Scientist: The target is a BLUF domain-containing protein from Acinetobacter: MELVQLCYVSSINLKDLRLMAEFRNAMHRAATFFIEQHIHGVSFYANEHFLHCFEGEAESIDLIYQHILNHQDQNYRFCFLNNIEEFHFEAWQMKYVDRNGVVSIFCKKCGLNHFKPMSLTDQQIDELMQIVSVRTVSK

The starting design is a 72-residue minibinder: MKEMTFEEILEKLKKLFEEEKLSPEEFNKEIEKMIEKSKSKKNKNLLFFILFALHTGFPGKADDGEEPVVFN

Structure prediction before any mutation:
């Protein structure tokens, strides 16, 4: 059994609102996927930008990776892919990026005036994920 | 200090989508306004989950029931 951690950043760029007509089905599909694949991690959102860190069995993370590759209508960047010995995050959670929270403060220290993870380097993203993980924050 | 239910949020978003003919950018900004105005962490998380689901399109099972998904 191998655990893998995949981190990527993306921005929303939806071109056709008809694809958004089935809000309930989209929500249910995402939720059931994460539950069935036992995904741990975090997704941060603000200002049309996401920062994701997903952890799980290598096969499950590969499904996520292949899904991202097949989504032609998104701007994204893979930041890192790590083998891990244990989960760094609890069961997957979404987190609102508050303007005064840890994530926003980190972005400001990196020279940004708001949450825009696409403008952070992969090393800055790795540092931020370490700061917000259970292994680092728990004390 | 009014907290919208899950169904009220979906109804409002459906109305915005069907009646206002918003661009994707305008629709996302309306959701962000709802998040900013919400006083409930539950409703903020629900609105984020809607954006996440629409943005990512992860391929789980389709909803053939009325069981809402709750995340904390």

How does it sit on the target?

Colleague: The structures are modeled, so every effect on binding is a prediction too. The binder's first two helices cover the target's Leu17, Met20 and Phe23. Its third helix sets Phe49 and Phe52 against the target's Trp92 and Met94, and a long loop then follows the target helix bearing His28 and Phe33.

Scientist: What does F58L do in that loop?

Colleague: The mutant is expected to be a much weaker binder. The binder's Phe58 rests among the target's Phe33, Phe34, Ile64 and His67, and with leucine no reliable placement emerges. This design may depend on the broad aromatic ring there. The start remains the incumbent, the best design so far.

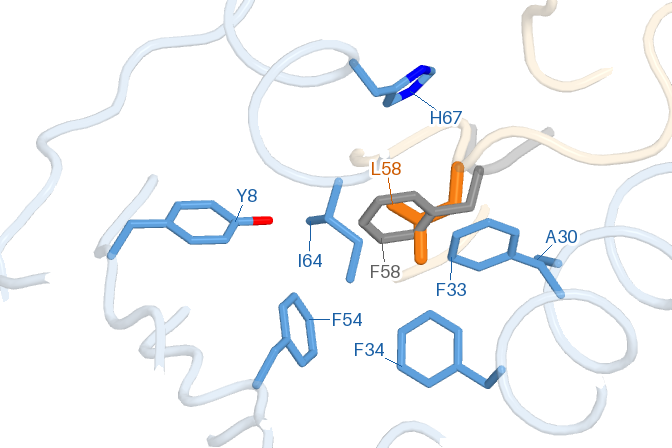
F58L near the target's Phe33, Phe34 and His67, with the old side chain gray, the new one orange and target residues blue. Throughout, dashed lines are the polar contacts of just the one model drawn; the text counts only contacts that most of the models share.

Scientist: And F17L, I50N and F58N together?

Colleague: Again, a far weaker binder is expected, with no dependable pose. The binder's Phe17 touched the target's Leu17 and Met20, and its Ile50 touched Met27. Putting polar asparagines at hydrophobic contacts is plausibly costly, but the replacements cannot be judged separately.

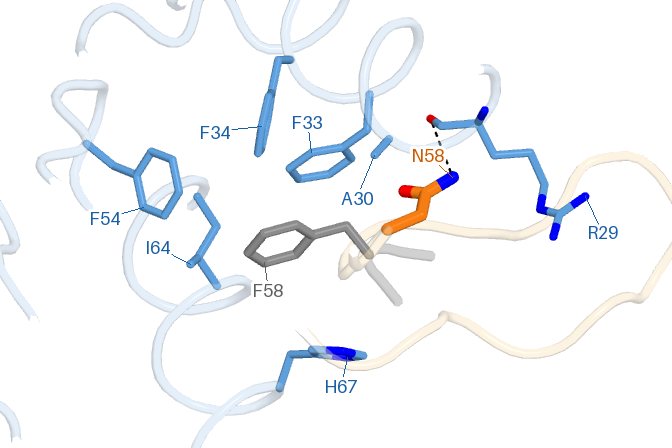
F58N beside the target's Phe33, Phe34, Ile64 and His67.

Scientist: What about N28V, in the second helix?

Colleague: This one is expected to be a stronger binder, and it becomes the incumbent. Asparagine touched the target's Ile12, while valine reaches Leu14 as well, so a nonpolar side chain seems to suit this greasy loop. The target's Glu48 also gains a salt bridge with the binder's Lys29 and is no longer close to its like-charged Glu25.

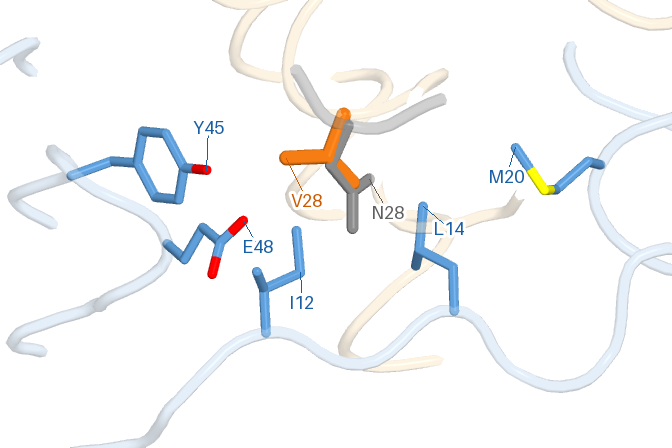
N28V with the target's Ile12, Leu14 and Glu48.

Scientist: How does F17M fare in the first helix?

Colleague: It is expected to bind about as well as the incumbent, which stays. Phenylalanine here meets the target's Leu17 and Ala21, and methionine meets Ala21 and Phe23, apparently trading one hydrophobic contact for another.

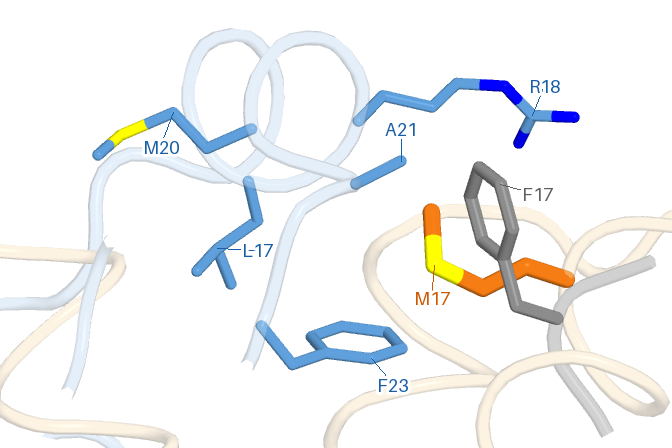
F17M near the target's Leu17, Ala21 and Phe23.

Scientist: And H55R, in the third helix?

Colleague: That is expected to give a much weaker binder. The binder's His55 hydrogen-bonds to the target's Ser10 and fits against Ile12 and Phe50. With arginine the complex cannot be modeled with confidence, perhaps because a long, charged side chain fits poorly where a compact ring sat.

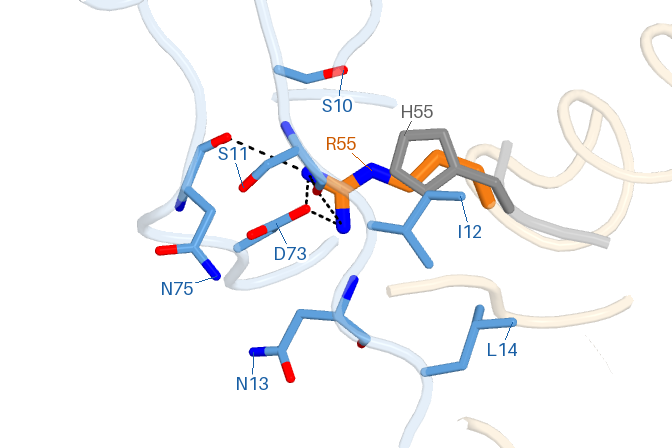
H55R beside the target's Ser10, Ile12 and Asn13.

Scientist: What happens with F48A, in the same helix?

Colleague: The mutant is expected to be a far stronger binder and takes over as the incumbent, with N28V retained. Alanine keeps phenylalanine's contacts with the target's Tyr45 and Met94 and adds Tyr96. The binder's Lys44 now also meets Tyr96, while its Asn45 touches the target's Lys95 and hydrogen-bonds to the Tyr96 backbone. The ring may have kept the helix from settling against this strand. The gain comes despite some losses, including the bond from the binder's His55 to the target's Ser10.

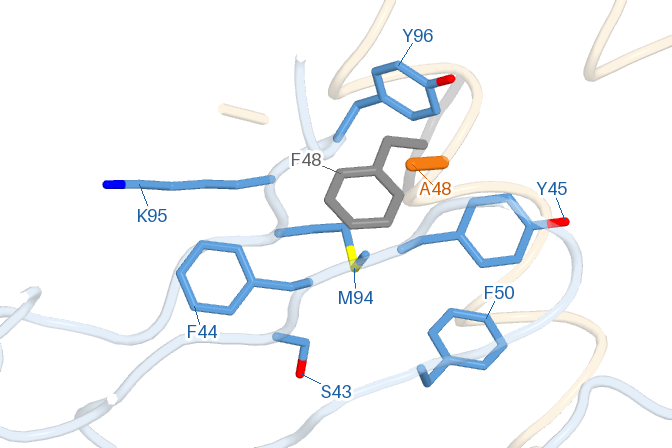
F48A against the target's Tyr45, Met94, Lys95 and Tyr96.

Scientist: What does D63G do in the loop?

Colleague: Predicted binding is essentially unchanged, so the incumbent stands. Aspartate lay against the target's His28 and made a backbone hydrogen bond to it, whereas glycine only grazes Asn25 and His28. That contact seems dispensable, or is offset by the binder's Pro68 reaching the target's Met27.

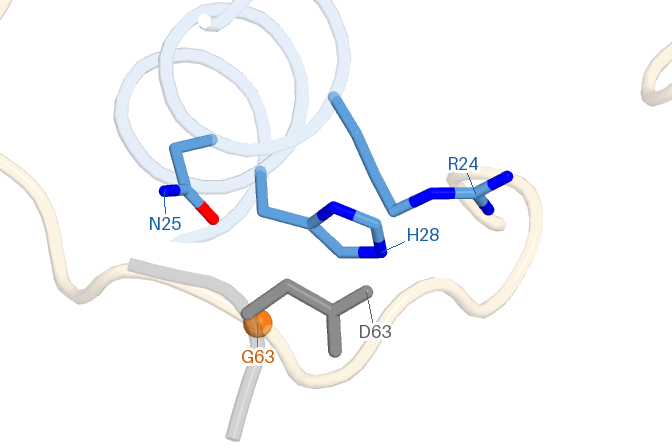
D63G near the target's Asn25 and His28.

Scientist: Suppose F17M and D63G are combined with E32D?

Colleague: A comparable binder is expected, and none is carried forward. In the second helix, the shorter Asp32 keeps the hydrogen bond to the target's Tyr45. It loses a bond to the backbone of the target's Glu48 but also escapes that residue's negative charge, effects that may cancel. Met17 touches only the target's Phe23, and Gly63 again makes little contact.

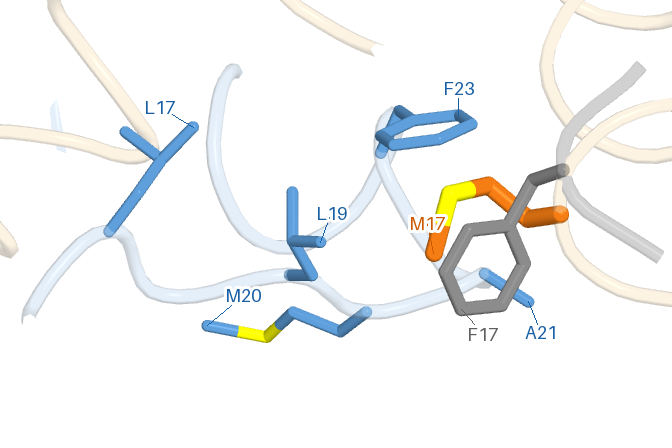
F17M with the target's Met20, Ala21 and Phe23.

Scientist: How about L46F, E67L and V70D?

Colleague: Together they are expected to make a stronger binder, and all three enter the incumbent. In the loop, Glu67 hardly reached the target's His28, but Leu67 lies against both Met27 and His28. Phe46, in the third helix, meets the target's Met27 as leucine did, and Asp70 merely brushes Gln93, where valine had no lasting contact. More nonpolar cover around Met27 is a reasonable explanation, though no replacement is tested alone.

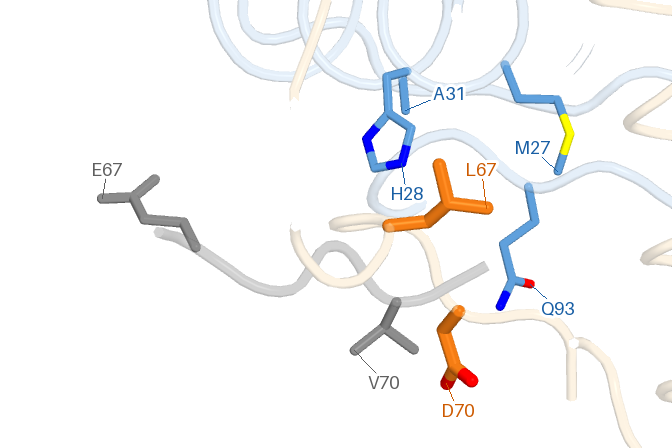
E67L and V70D near the target's Met27, His28 and Gln93, with the old binder laid onto the new pose.

Scientist: And I50R, in the third helix?

Colleague: It is expected to be a weaker binder. Arginine keeps isoleucine's contact with the target's Met27 and even adds packing and a hydrogen bond to the backbone at Phe23. A charge in this hydrophobic patch probably costs more than those contacts return, and the binder's Leu10 loses its hold on the target's Phe23 and Arg24.

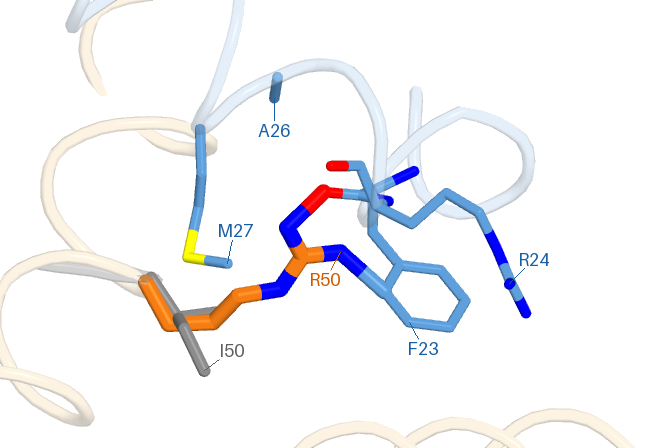
I50R beside the target's Phe23 and Met27.

Scientist: What does F58L do on the present incumbent?

Colleague: Here the mutant is expected to bind about equally well, though the incumbent keeps phenylalanine. Leucine holds on to the target's Phe33, Phe34 and His67, gains Ala30, and gives up Phe54 and Ile64. The same replacement was predicted to be very damaging in the starting design, so an interface better supported elsewhere may tolerate a smaller side chain.

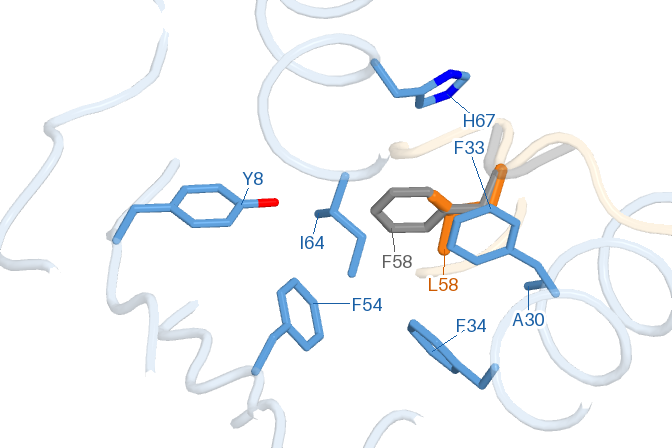
F58L among the target's Ala30, Phe33, Phe34 and His67.

Scientist: What about E36D, in the second helix?

Colleague: No real change in binding is expected, and it is not adopted. Glutamate formed a salt bridge with the target's Arg99, while the shorter aspartate has no stable partner. That bridge appears to contribute little.

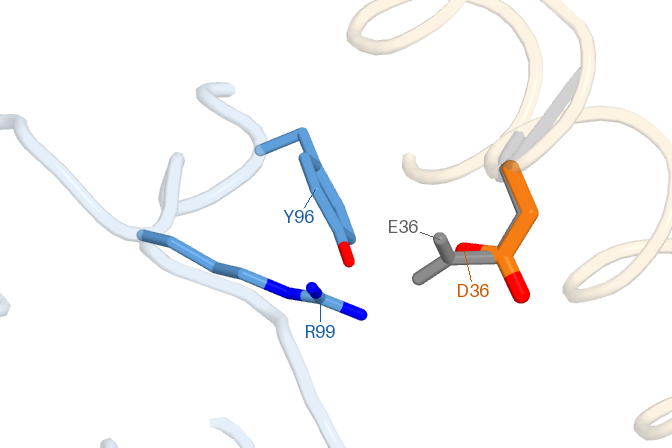
E36D near the target's Tyr96 and Arg99.

Scientist: And T56H with D63G and D70S?

Colleague: This mutant is expected to be on a par with the incumbent, which stays. At the end of the third helix, His56 keeps threonine's backbone hydrogen bond to the target's His67, adds a bond to Tyr8 and touches His52. Gly63 makes its backbone bond to the target's Asn25 in place of His28, and Ser70 loses the glancing contact with Gln93. The added contacts bring no evident net benefit.

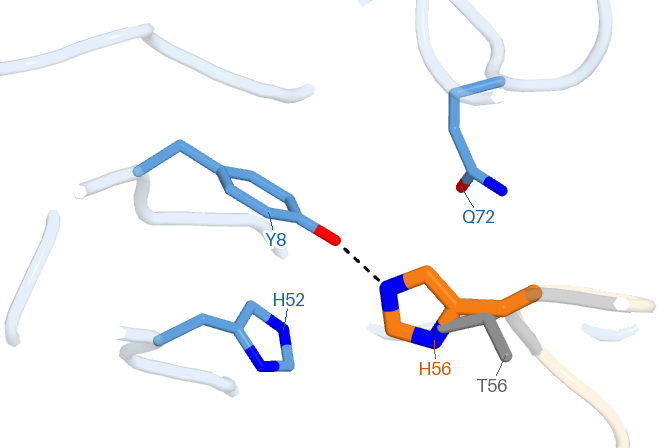
T56H with the target's Tyr8, His52 and Gln72.

Scientist: What comes of A48E, I50Y and A53L, all in the third helix?

Colleague: A much weaker binder is expected, with no trustworthy placement. The binder's Ala48 faced the target's Tyr45 and Met94, its Ile50 faced Met27, and its Ala53 faced Ala26 and Met27. Each replacement adds bulk to a closely fitted helix and one adds charge, so crowding is likely, though the blame cannot be divided.

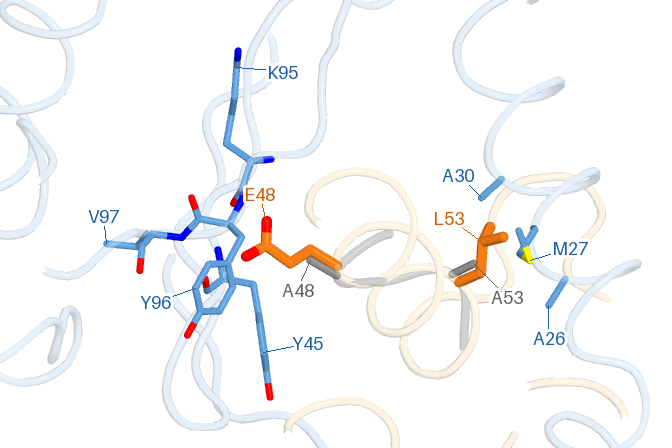
A48E and A53L near the target's Ala26, Met27, Tyr45 and Tyr96, with the mutant laid onto the earlier design's pose.

Scientist: How do T56E, F58I and D70S fare?

Colleague: The result is expected to be a weaker binder. Glu56 adds hydrogen bonds to the target's Tyr8, Ser10, His52 and Tyr76, but Ile58 reaches only Ala30 and Phe33, abandoning Phe34, Phe54, Ile64 and His67. Ser70, like aspartate, just skims the target's Gln93. The poorly filled pocket, the cost of burying a carboxylate, or both could outweigh the new bonds.

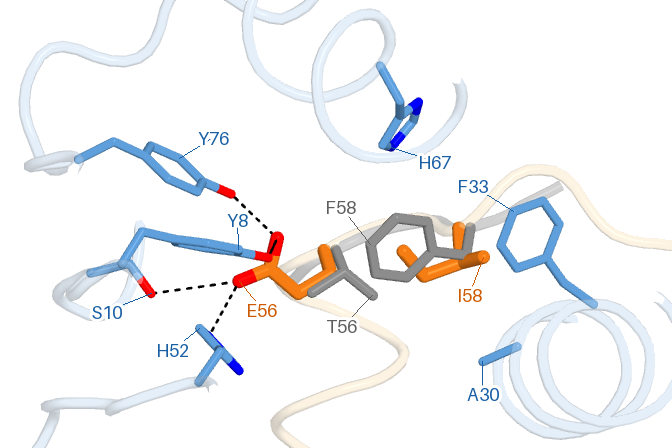
F58I and T56E with the target's Tyr8, Phe33, His52 and Tyr76.

Scientist: And G60I, in the loop?

Colleague: This too is expected to be a weaker binder. Glycine's backbone hydrogen-bonded to that of the target's Arg29. Isoleucine leans on Arg29 and Thr32 but loses the bond, which suggests that glycine permits a close approach or a loop shape that a branched side chain hinders.

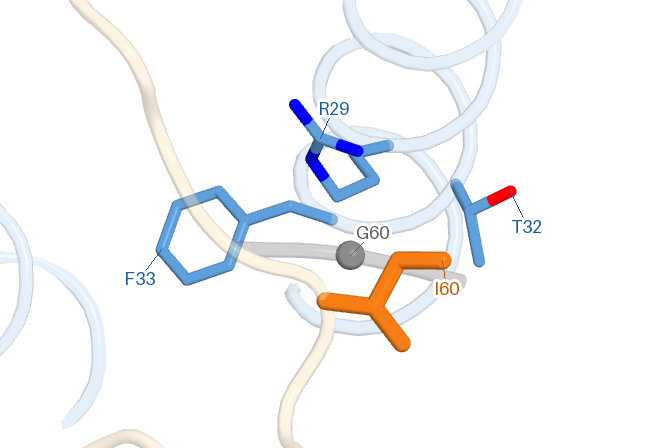
G60I beside the target's Arg29, Thr32 and Phe33.

Scientist: What does L54V do in the third helix?

Colleague: Binding is expected to stay about level, so leucine remains. Both side chains touch the target's Leu19, Met20 and Phe23, and valine exchanges Leu14 for Leu17. This patch seems to accept either aliphatic shape.

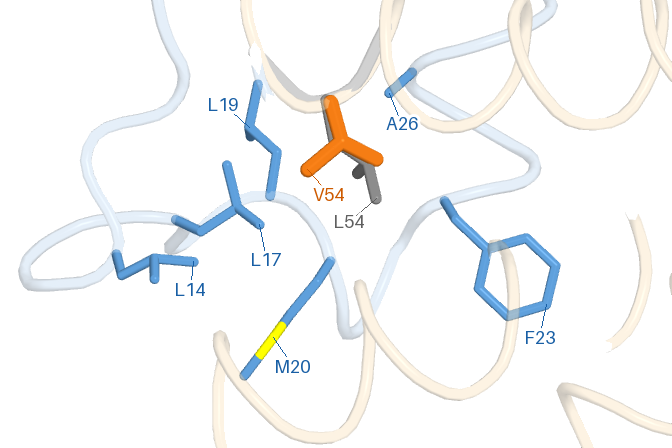
L54V among the target's Leu14, Leu17, Leu19, Met20 and Phe23.

Scientist: What about P24L, F58T and P68M?

Colleague: That mutant is expected to be a far weaker binder, and it docks differently. Pro24, in the second helix, touched the target's Leu14, Leu17 and Met20, and the loop's Pro68 touched the target's Ala31 and Ile35. Neither replacement finds a lasting contact, while Thr58 ends up by the target's Trp92 and Gln93. Losing proline rigidity and a hydrophobic anchor at once may undo the fit.

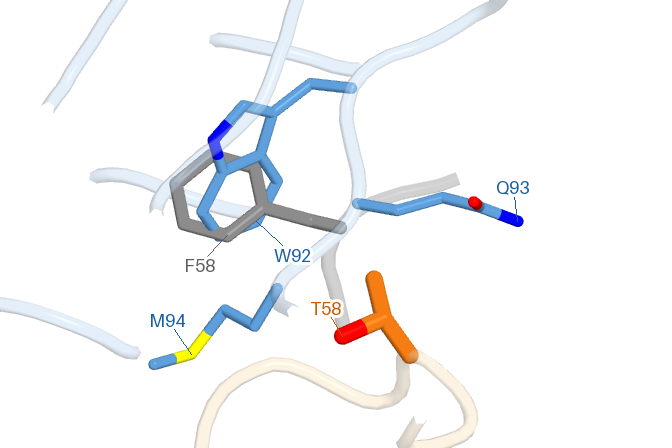
F58T near the target's Trp92 and Gln93, with the old binder laid onto the new pose.

Scientist: And F17L by itself?

Colleague: It is expected to be an equally strong binder, more or less, and the incumbent holds. Leucine keeps the contact with the target's Met20 and swaps Ala21 for Phe23. As with methionine, an aromatic ring looks unnecessary here.

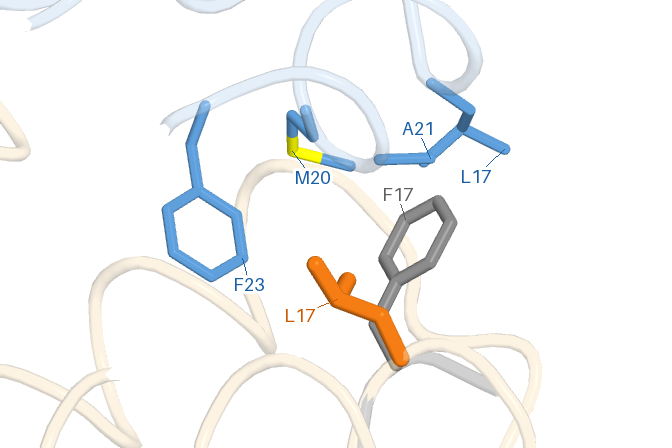
F17L with the target's Met20, Ala21 and Phe23.

Scientist: Which design comes out best overall?

Colleague: The one carrying N28V, L46F, F48A, E67L and V70D, which is expected to be a far stronger binder than the start: MKEMTFEEILEKLKKLFEEEKLSPEEFVKEIEKMIEKSKSKKNKNFLAFILFALHTGFPGKADDGELPVDFN

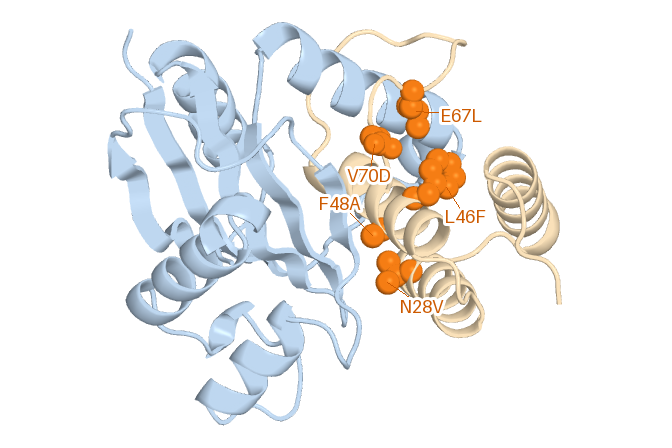
The whole final complex, with the target pale blue, the binder pale orange and side chains that differ from the start as orange spheres.

Scientist: So what does this target want from a binder?

Colleague: The predictions favor a closely fitted, largely hydrophobic third helix. On the binder, that means a small alanine at 48 against the target's Tyr45 and Met94, a nonpolar residue at 50 by Met27, and histidine over arginine at 55 by Ser10. The binder's Phe49 and Phe52 pack extensively, though they are never varied. Around that helix, the predictions favor valine at 28, glycine at 60 and, as a group, Phe46, Leu67 and Asp70. Phenylalanine is the safest choice at 58, with leucine tolerated only in the improved design.

Binder positions 17 and 54 accept the other hydrophobic residues tried, and the side chains at 36 and 63 seem to matter little. The predictions argue against charge in the hydrophobic patches, extra bulk along the third helix's close-packed face, and combinations that put polar or beta-branched residues at 58. Added hydrogen bonds are no assurance of stronger predicted binding when they come at the expense of that fit.